Editing a nanobody against a bacterial SnoaL-like protein

The surface this nanobody covers on its target, a bacterial SnoaL-like domain-containing protein, centres on a proline-bearing loop between two strands. To one side lie acidic side chains, and to the other are the end of an arginine-bearing helix and the target's C-terminal stretch. All structures and binding effects described here are computed, and none has been measured.

The target sequence is: MIIDEVADRFFAAIESGDTDALLALYAPDAVIWHNEDGTEQTVEQNLRVLRWLTRTVADLEYRDVRRIVHDGGFVQQHLLTGTLPDGEDLAIPAGLFVDVADDHIVRINEYVDSAHLRPLLTTRRTNR

The starting nanobody is: EVQLVESGGGLVQPGGSLRLSCAASGFTIGDSMLSWVRQAPGKGLEWVATIMSKNGNTYYVDSVKGRFTISRDNAKKSLYLQMNSLRAEDTAVYYCARRRRKKKKKGGSSREEHRGQGTLVTVSS

Computed backbone of the complex, before any changes:
């Protein structure tokens, strides 16, 4: 599998909420880091976040994708879009540095502006 | 084609309850993110509650949490809003709404929204 195909499958799996596909694309000891909180997530922790994201945001879509593939992985910028439960638009520009080995993602470093995340973080509230 | 018809509004005393219904046609109700929105006299539209298409998770504006419950019945093609402990500030025309993004051929997307004509809820002593 070429690195560009690994990347295409990864983002498509997020758009469709296919967590089994996501698990298959991660190396077991992969690390996912976000600049927002500076923490390193395990695969299990990251899949919980992605599962929540794909179930909470309607019509999740990666747009304006610009990707550069290199021997050890890829770099991508994009606009992540969708519709929040209150009907407001989600629009998150992001930059990612992704390491790929043996057709598996081994590390993601993701950079976002916290201001763009705020509407999504507000949506985490769920009541009856 | 797409139709949403609200019913169940009326006059009720503070502390009372009402159950609003929305009959849906022209789409598969279980595949859509569905919401209740309301418009109080002289005010803009306010989002009230949403039920998500896939997992059935529900979301509410803070002012109605614990008092209102959104639900759906896919077999009856209906959306519901159970409203308990009603207050004067809940007085509004209530609409059920379907909102989704539709991809355009040349990239980008457009927003698509459908609402019914609404049902009036009046909470008055």
């Amino acid at each position: 599998m070429i690195i560009d195909e690994v990347a295409d499958r990864f983002f498509a799996a997020i758009e469709s909420g296919d967590t089994d596909a996501l698990l298959a694309l991660y190396a077991p000891d992969a690390v996912i880091w976000h600049n927002e909180d500076g923490t390193e997530q395990t695969v299990e922790q990251n899949l919980r976040v992605l599962r929540w994201l794909t179930r909470t945001v309607a019509d999740l879509e990666y747009r304006d994708v610009r990707r550069i593939v290199h021997d050890g992985g890829f770099v991508q910028q994009h606009l992540l879009t969708g519709t929040l439960p209150d009907g407001e638009d989600l629009a998150i520009p992001a930059g990612l540095f992704v390491d790929v080995a043996d057709d598996h993602i081994v590390r993601i470093n993701e950079y976002v502006d916290s201001a763009h995340l705020r509407p999504l973080l507000t949506t985490r509230r769920t009541n009856r | 084609e797409v139709q949403l018809v609200e019913s169940g509004g009326g006059l009720v005393q503070p502390g009372g309850s009402l159950r609003l219904s929305c009959a849906a046609s022209g789409f598969t109700i279980g595949d859509s993110m569905l919401s209740w929105v309301r418009q109080a006299p002289g005010k803009g539209l306010e989002w009230v509650a949403t039920i998500m298409s896939k997992n059935g998770n529900t979301y509410y504006v803070d002012s109605v949490k614990g008092r209102f419950t959104i639900s759906r019945d896919n077999a009856k093609k209906s959306l519901y809003l159970q409203m308990n402990s009603l207050r004067a500030e809940d007085t509004a025309v209530y609409y059920c709404a379907r909102r989704r993004r539709k991809k355009k051929k040349k990239g980008g997307s457009s927003r698509e929204e459908h609402r019914g004509q609404g049902t009036l809820v009046t909470v008055s002593s």

Residues are numbered sequentially along each chain, not by an antibody scheme. At the start, the binder's W47, T50, M52 and Y59 gather around target P85, while binder N55 lies against target R55. The binder's basic CDR3 faces the acidic side, where R101 and R111 form salt bridges with target D89, and K103 with target E61.

Trial 1 makes the edit M33->W in CDR1, where the methionine grazes target A58, T83, L84 and P85. The modelled interaction gets weaker, and the edit is dropped. The variant cannot be placed reliably on the target, so its contacts are unknown, but a rigid indole may be too bulky for a space that accepts a flexible methionine.

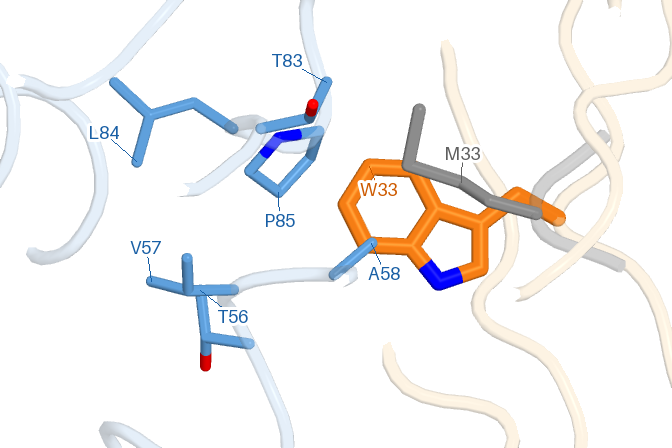
Binder M33->W near target A58, T83, L84 and P85, with the old side chain in gray, the new one in orange and target residues in blue. Dashes in these pictures mark polar contacts in a single prediction; the text follows the consensus of the predictions, so the two can differ.

Trial 2 combines R99->A and R111->K in CDR3. Binder R99 hydrogen-bonds to the backbone of target G87, and R111 pairs with target D89. The predicted effect is negative, and no dependable binding geometry emerges. Alanine cannot make the side-chain hydrogen bond, and lysine keeps the charge with less reach, so either edit could be responsible.

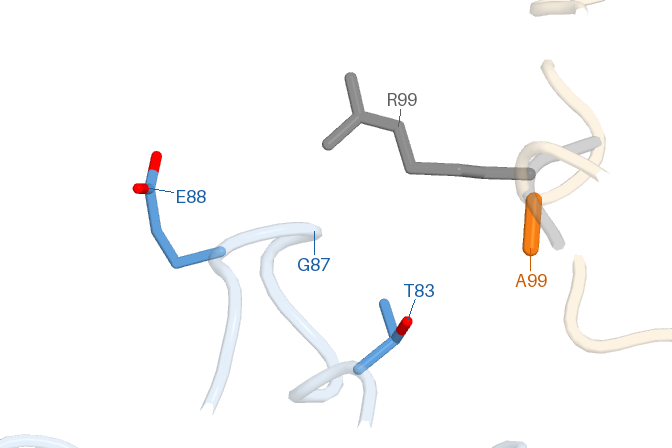
Binder R99->A near target T83, G87 and E88, with the variant laid onto the earlier pose.

In trial 3 the edit is T50->M in CDR2. The threonine rests against target P85 and hydrogen-bonds to its backbone. By the model, this variant is less likely to bind, so the starting design stands. Its placement is uncertain, but methionine lacks the hydroxyl and probably needs more room than the loop allows.

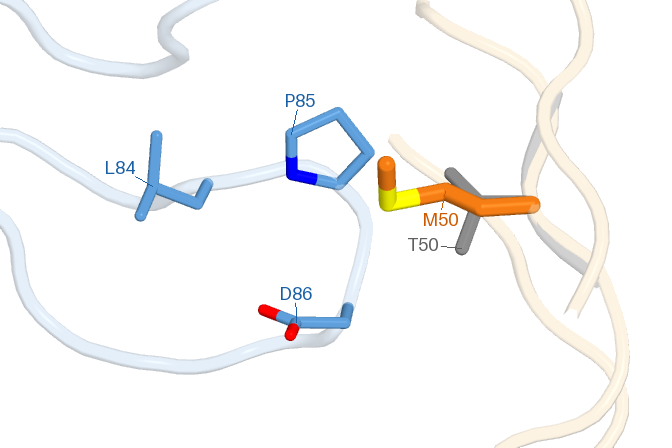
Binder T50->M overlaid on the earlier pose, beside target L84, P85 and D86.

Trial 4 pairs N55->E with Y59->F, both in CDR2. The asparagine touches target R55, while the tyrosine hydrogen-bonds to target T56 and lies against T56, P85 and T123. The modelled interaction gets much stronger, and this becomes the best design so far. The phenylalanine gives up the hydrogen bond but keeps those neighbours and adds target T126 and N127. The backbone of binder T58 and Y60 now hydrogen-bonds to target N127 and T126, respectively, and binder M52 reaches target A58. Losing the hydroxyl may let the target's C-terminal stretch settle closer, and the glutamate brings a complementary charge to target R55, though this trial cannot separate the two effects.

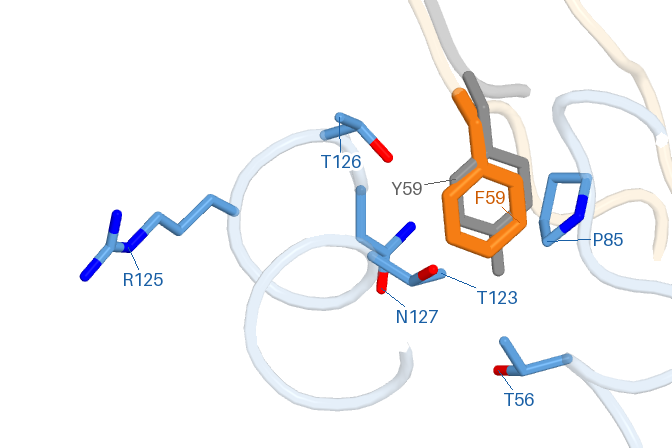
Binder Y59->F among target T56, P85, T123, T126 and N127.

Trial 5 tries F59->L with R99->S. The binder's ring spans target T56, P85 and the C-terminal stretch, and its arginine now touches target G87 and hydrogen-bonds to the backbone of D86. The pair is predicted to impair binding severely. With no trustworthy pose to inspect, one can only suspect that the two smaller side chains leave the target's loop poorly supported.

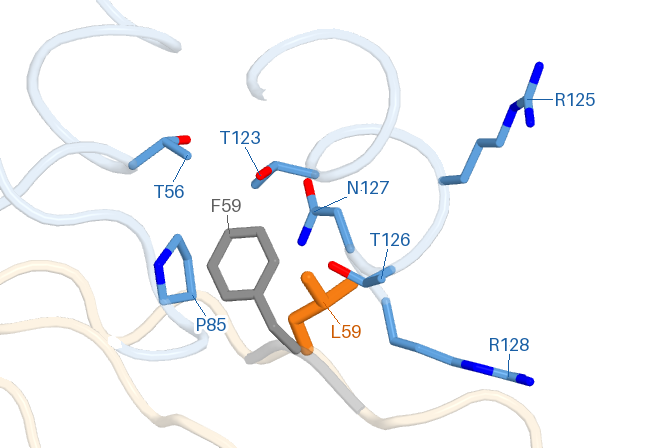
Binder F59->L laid onto the earlier pose, near target T56, P85, T123 and N127.

Trial 6 makes R99->Y alone, replacing the same arginine beside target D86 and G87. The predicted effect is negative. The tyrosine finds no lasting partner, and the contacts from binder T58 to target N127 and from binder K65 to target R128 also disappear. A long, flexible hydrogen-bond donor seems to suit this stretch of backbone better than a ring does.

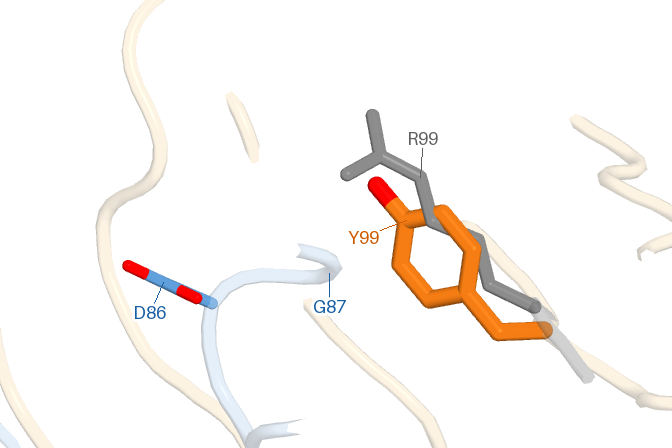
Binder R99->Y beside target D86 and G87.

Trial 7 combines T50->L with R100->K. Binder T50 holds the backbone of target P85, whereas R100, in CDR3, only brushes target D59. The model makes this variant far less likely to bind and gives it no reliable pose. Leucine's extra bulk and missing hydroxyl are plausible causes, although the lysine may contribute.

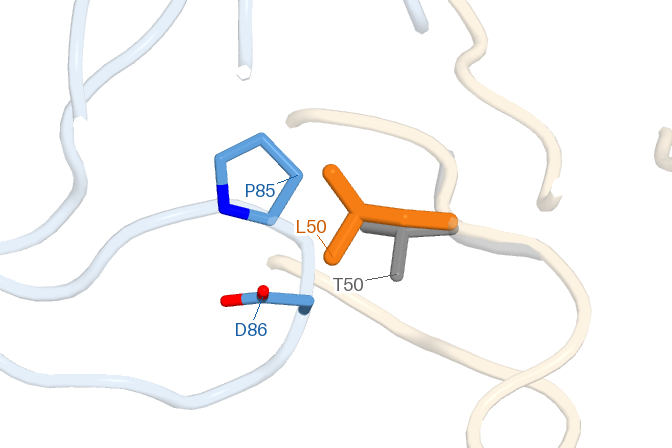
Binder T50->L next to target P85 and D86, superimposed on the earlier pose.

Trial 8 uses T50->W with R100->K, again changing the residues by target P85 and D59. The modelled interaction gets much weaker. The new contacts cannot be read with confidence, but tryptophan would be hard to fit into a space suited to threonine.

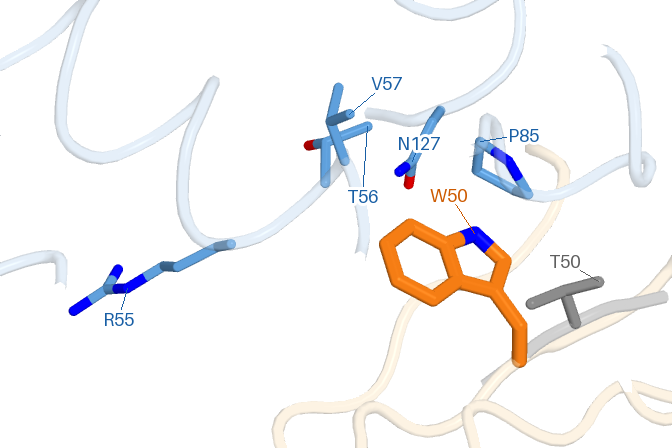
Binder T50->W with target R55, T56, V57, P85 and N127.

In trial 9, T50->M accompanies R100->K at those same contacts with target P85 and D59. The predicted effect is strongly negative, and the design from trial 4 remains the best so far. The pose is again unresolved. Since methionine was also unfavorable alone in trial 3, binder position 50 is the likelier source of trouble in this series; R100->K has not been tested by itself.

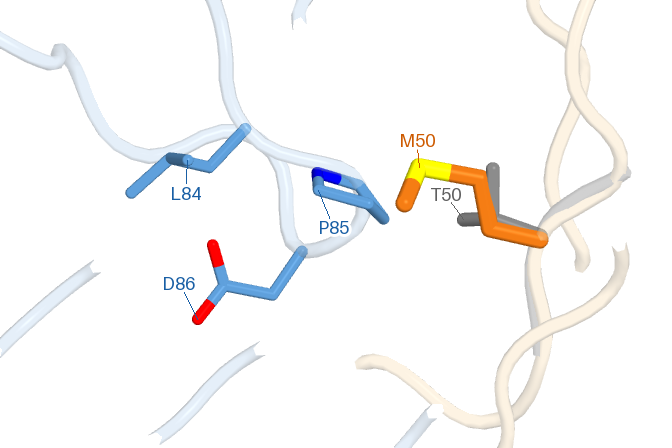
Binder T50->M near target L84, P85 and D86, with the variant placed on the earlier pose.

Trial 10 makes F59->Y and R100->T. The phenylalanine contacts target T56, P85, T123, T126 and N127, and the arginine skims target D59. Together the edits are predicted to impair binding. Tyrosine recovers its hydrogen bond to target T56 but loses T126, and binder T58 loses its bond to target N127. The new threonine is as marginal a contact as the arginine was, which suggests, without proving it, that the tyrosine hydroxyl costs more than it returns.

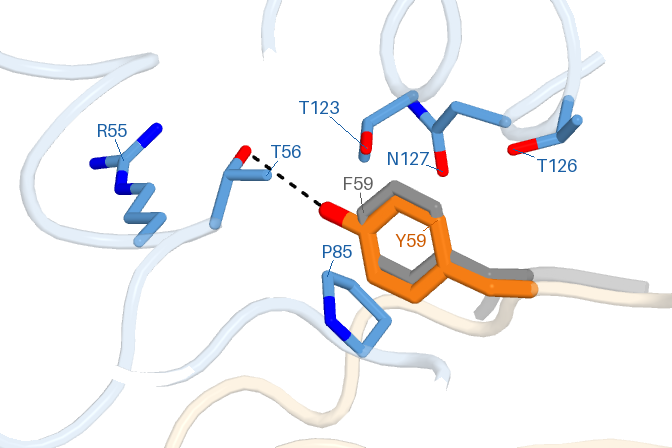
Binder F59->Y amid target T56, P85, T123, T126 and N127.

Trial 11 introduces N57->D in CDR2, where the asparagine makes only glancing contact with target R55 and N127. This edit is predicted to improve binding and is carried forward. The aspartate settles against target R55 and forms salt bridges with both R55 and R128. Binder T58 loses its backbone bonds to target N127 and R128, and binder F59 loses target T126, but the charge pairing apparently outweighs this. Because the two side chains are nearly the same size, this is a fairly clean test of charge.

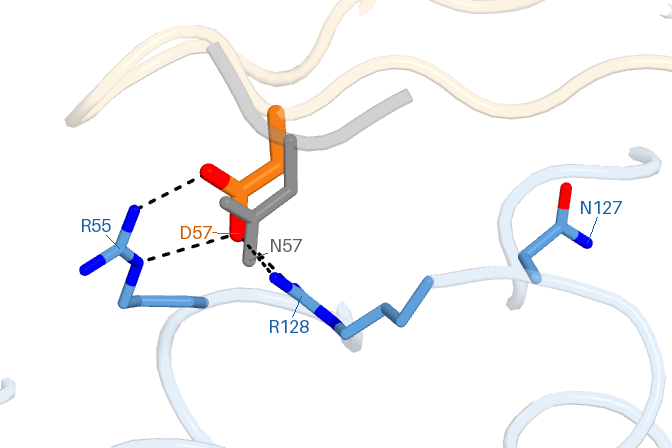
Binder N57->D with target R55, N127 and R128.

Trial 12 makes E55->Q and D57->N. Both binder acids form salt bridges with target R55 at this point, and D57 also pairs with target R128. The modelled interaction gets much weaker, so the acids stay. Glutamine still lies against target R55 and asparagine hardly reaches it, with all of those salt bridges gone. A new contact between binder M33 and target P85 does not appear to make up for the lost charge.

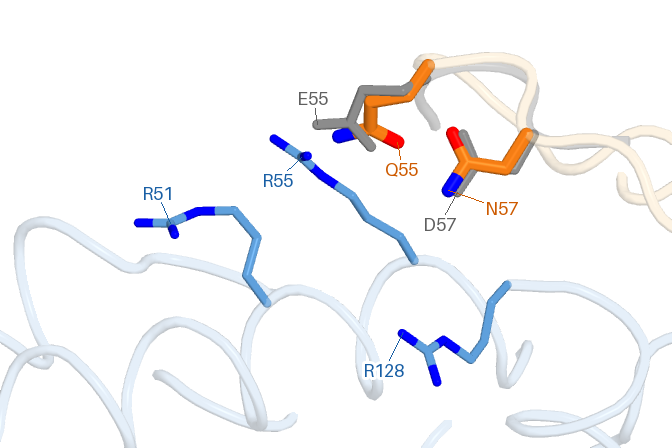
Binder E55->Q and D57->N near target R51, R55 and R128.

Trial 13 applies F59->Y and R100->T to the design that now carries D57. Here the ring touches target T56, P85, T123 and N127, and the arginine is just within reach of target D59. The variant is less likely to bind, by the model. The tyrosine trades target T56 and N127 for R124 and R125. Although binder M33 gains target P85, binder E55 loses its salt bridge to target R55 and binder R101 its backbone bond to target D59, suggesting a shift across the interface.

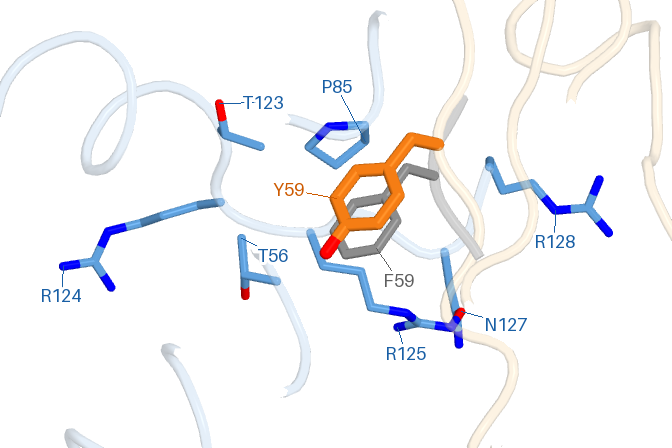
Binder F59->Y beside target T56, P85, T123, R124 and R125.

Trial 14 combines S53->P in CDR2 with K104->D in CDR3, neither of which has a persistent contact with the target. The predicted effect is positive, and both edits join the best design so far. The new residues have no steady partners either, so contacts do not explain the gain. Proline might stiffen CDR2, or aspartate might ease repulsion within the very basic CDR3, but both ideas are conjecture.

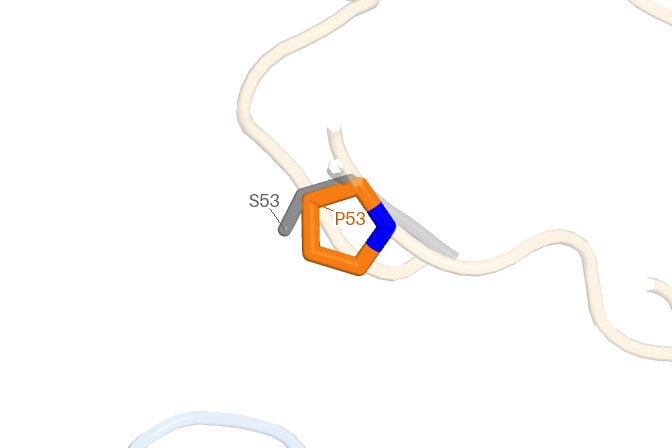
Binder S53->P, with no target residue near enough to be drawn.

Trial 15 tests F59->N with R101->L. The ring lies against target T56, P85, T123 and N127. Binder R101 contacts target D59 and pairs with D89, though it also sits near the like charge of target R63. The edits are predicted to impair binding greatly. Leucine keeps the contact and backbone bond with target D59 but loses the salt bridge, while asparagine retains target P85 and hydrogen-bonds to N127, giving up T56 and T123. New bonds from binder R111 to target G82 and T83 do not rescue it. The ring, the salt bridge or both probably matter more than relief from that repulsion.

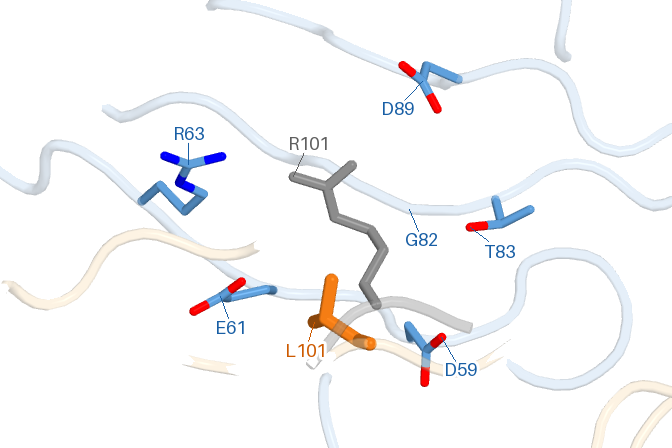
Binder R101->L among target D59, E61, R63 and D89.

Trial 16 makes D57->N and F59->Y, changing the aspartate paired with target R55 and the ring beside target T56 and P85. The predicted effect is strongly negative. Asparagine scarcely meets target R55, tyrosine hydrogen-bonds to target T56, and binder R99 loses its bond to target G87. In line with trial 11, the lost charge probably accounts for part of the decline.

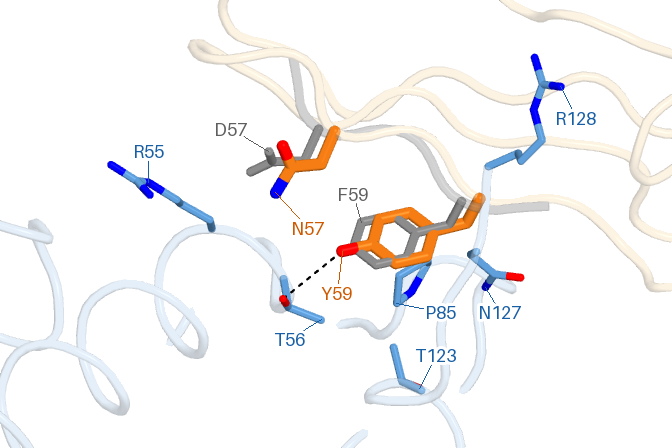
Binder F59->Y and D57->N with target R55, T56, P85, T123 and N127.

Trial 17 pairs T50->V with R111->Y, replacing the hydrogen-bond donor to target P85 and a salt-bridge partner of target D89. By the model, binding becomes far less likely. Valine still touches target P85 but cannot bond to it, and tyrosine only skirts target G82, T83 and D89. Binder R99 moves from target G87 to D89, while binder M52 and F59 lose target T56 and T123, respectively. Valine closely matches threonine in shape, which hints that the hydroxyl matters, but the missing arginine could also explain the result.

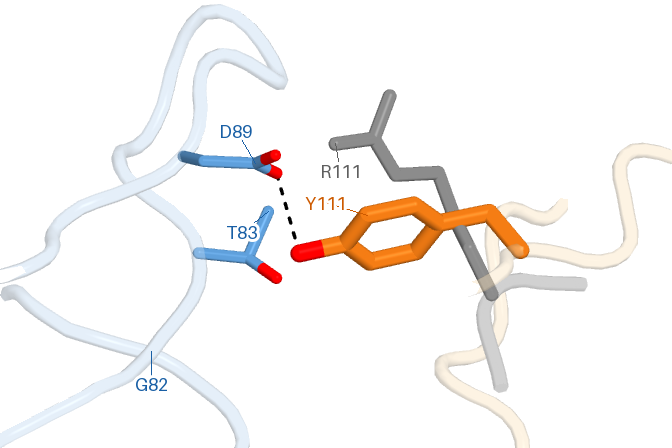
Binder R111->Y next to target G82, T83 and D89.

Trial 18 combines F59->Y and R99->Y. The phenylalanine touches target T56, P85, T123 and N127, and the arginine bonds to the backbone of target G87. The modelled interaction gets weaker, and neither edit is kept. Binder Y59 hydrogen-bonds to target T56 but loses N127, Y99 rests against target G87 without a hydrogen bond, and binder D57 sits less snugly against target R55. Both substitutions appeared in weaker variants earlier, so both may contribute.

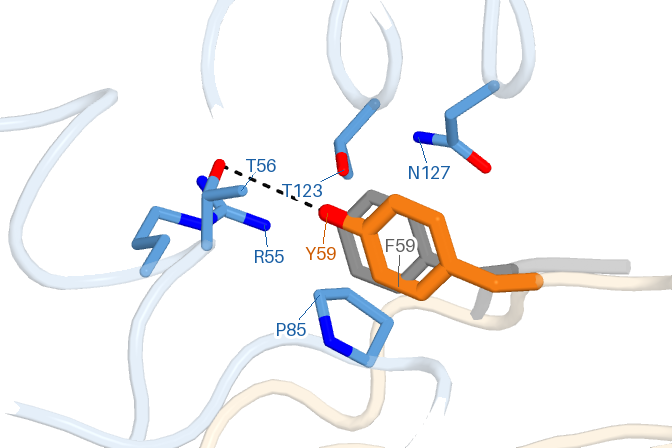
Binder F59->Y near target R55, T56, P85, T123 and N127.

The best design overall is the one from trial 14, carrying N55->E, Y59->F, N57->D, S53->P and K104->D. Its interface is modelled with confidence, and it is predicted to be far more likely to bind than the starting nanobody.

Its sequence is: EVQLVESGGGLVQPGGSLRLSCAASGFTIGDSMLSWVRQAPGKGLEWVATIMPKEGDTFYVDSVKGRFTISRDNAKKSLYLQMNSLRAEDTAVYYCARRRRKKDKKGGSSREEHRGQGTLVTVSS

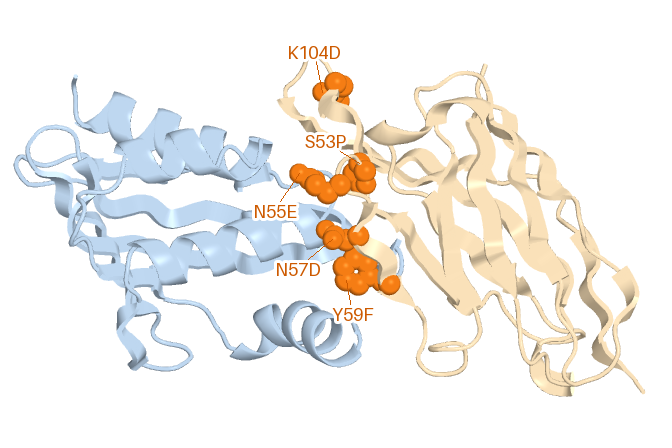
The whole final complex, with the target in pale blue, the binder in pale orange and the side chains that differ from the start as orange spheres.

The predictions favor a binder that encloses target P85 and matches the charge on either side. At the centre, binder W47 and T50 hydrogen-bond to the proline's backbone, with M33 and M52 providing flexible nonpolar contact nearby. Binder position 50 appears to need a small side chain with a hydroxyl, and position 59 does best with phenylalanine, although it was only ever changed alongside another residue. Facing target R55, the model favors acids at binder positions 55 and 57, with the clearest evidence for aspartate at 57. On the acidic side it favors arginines, at binder position 99 for the target's loop backbone and at 101 and 111 for target D89. Binder P53 and D104 are favored as a pair, for reasons the contacts do not reveal. The predictions argue against added bulk at binder positions 33 and 50, neutralizing the CDR2 acids, shrinking or hydroxylating the side chain at 59, and giving up the CDR3 arginines that engage the target.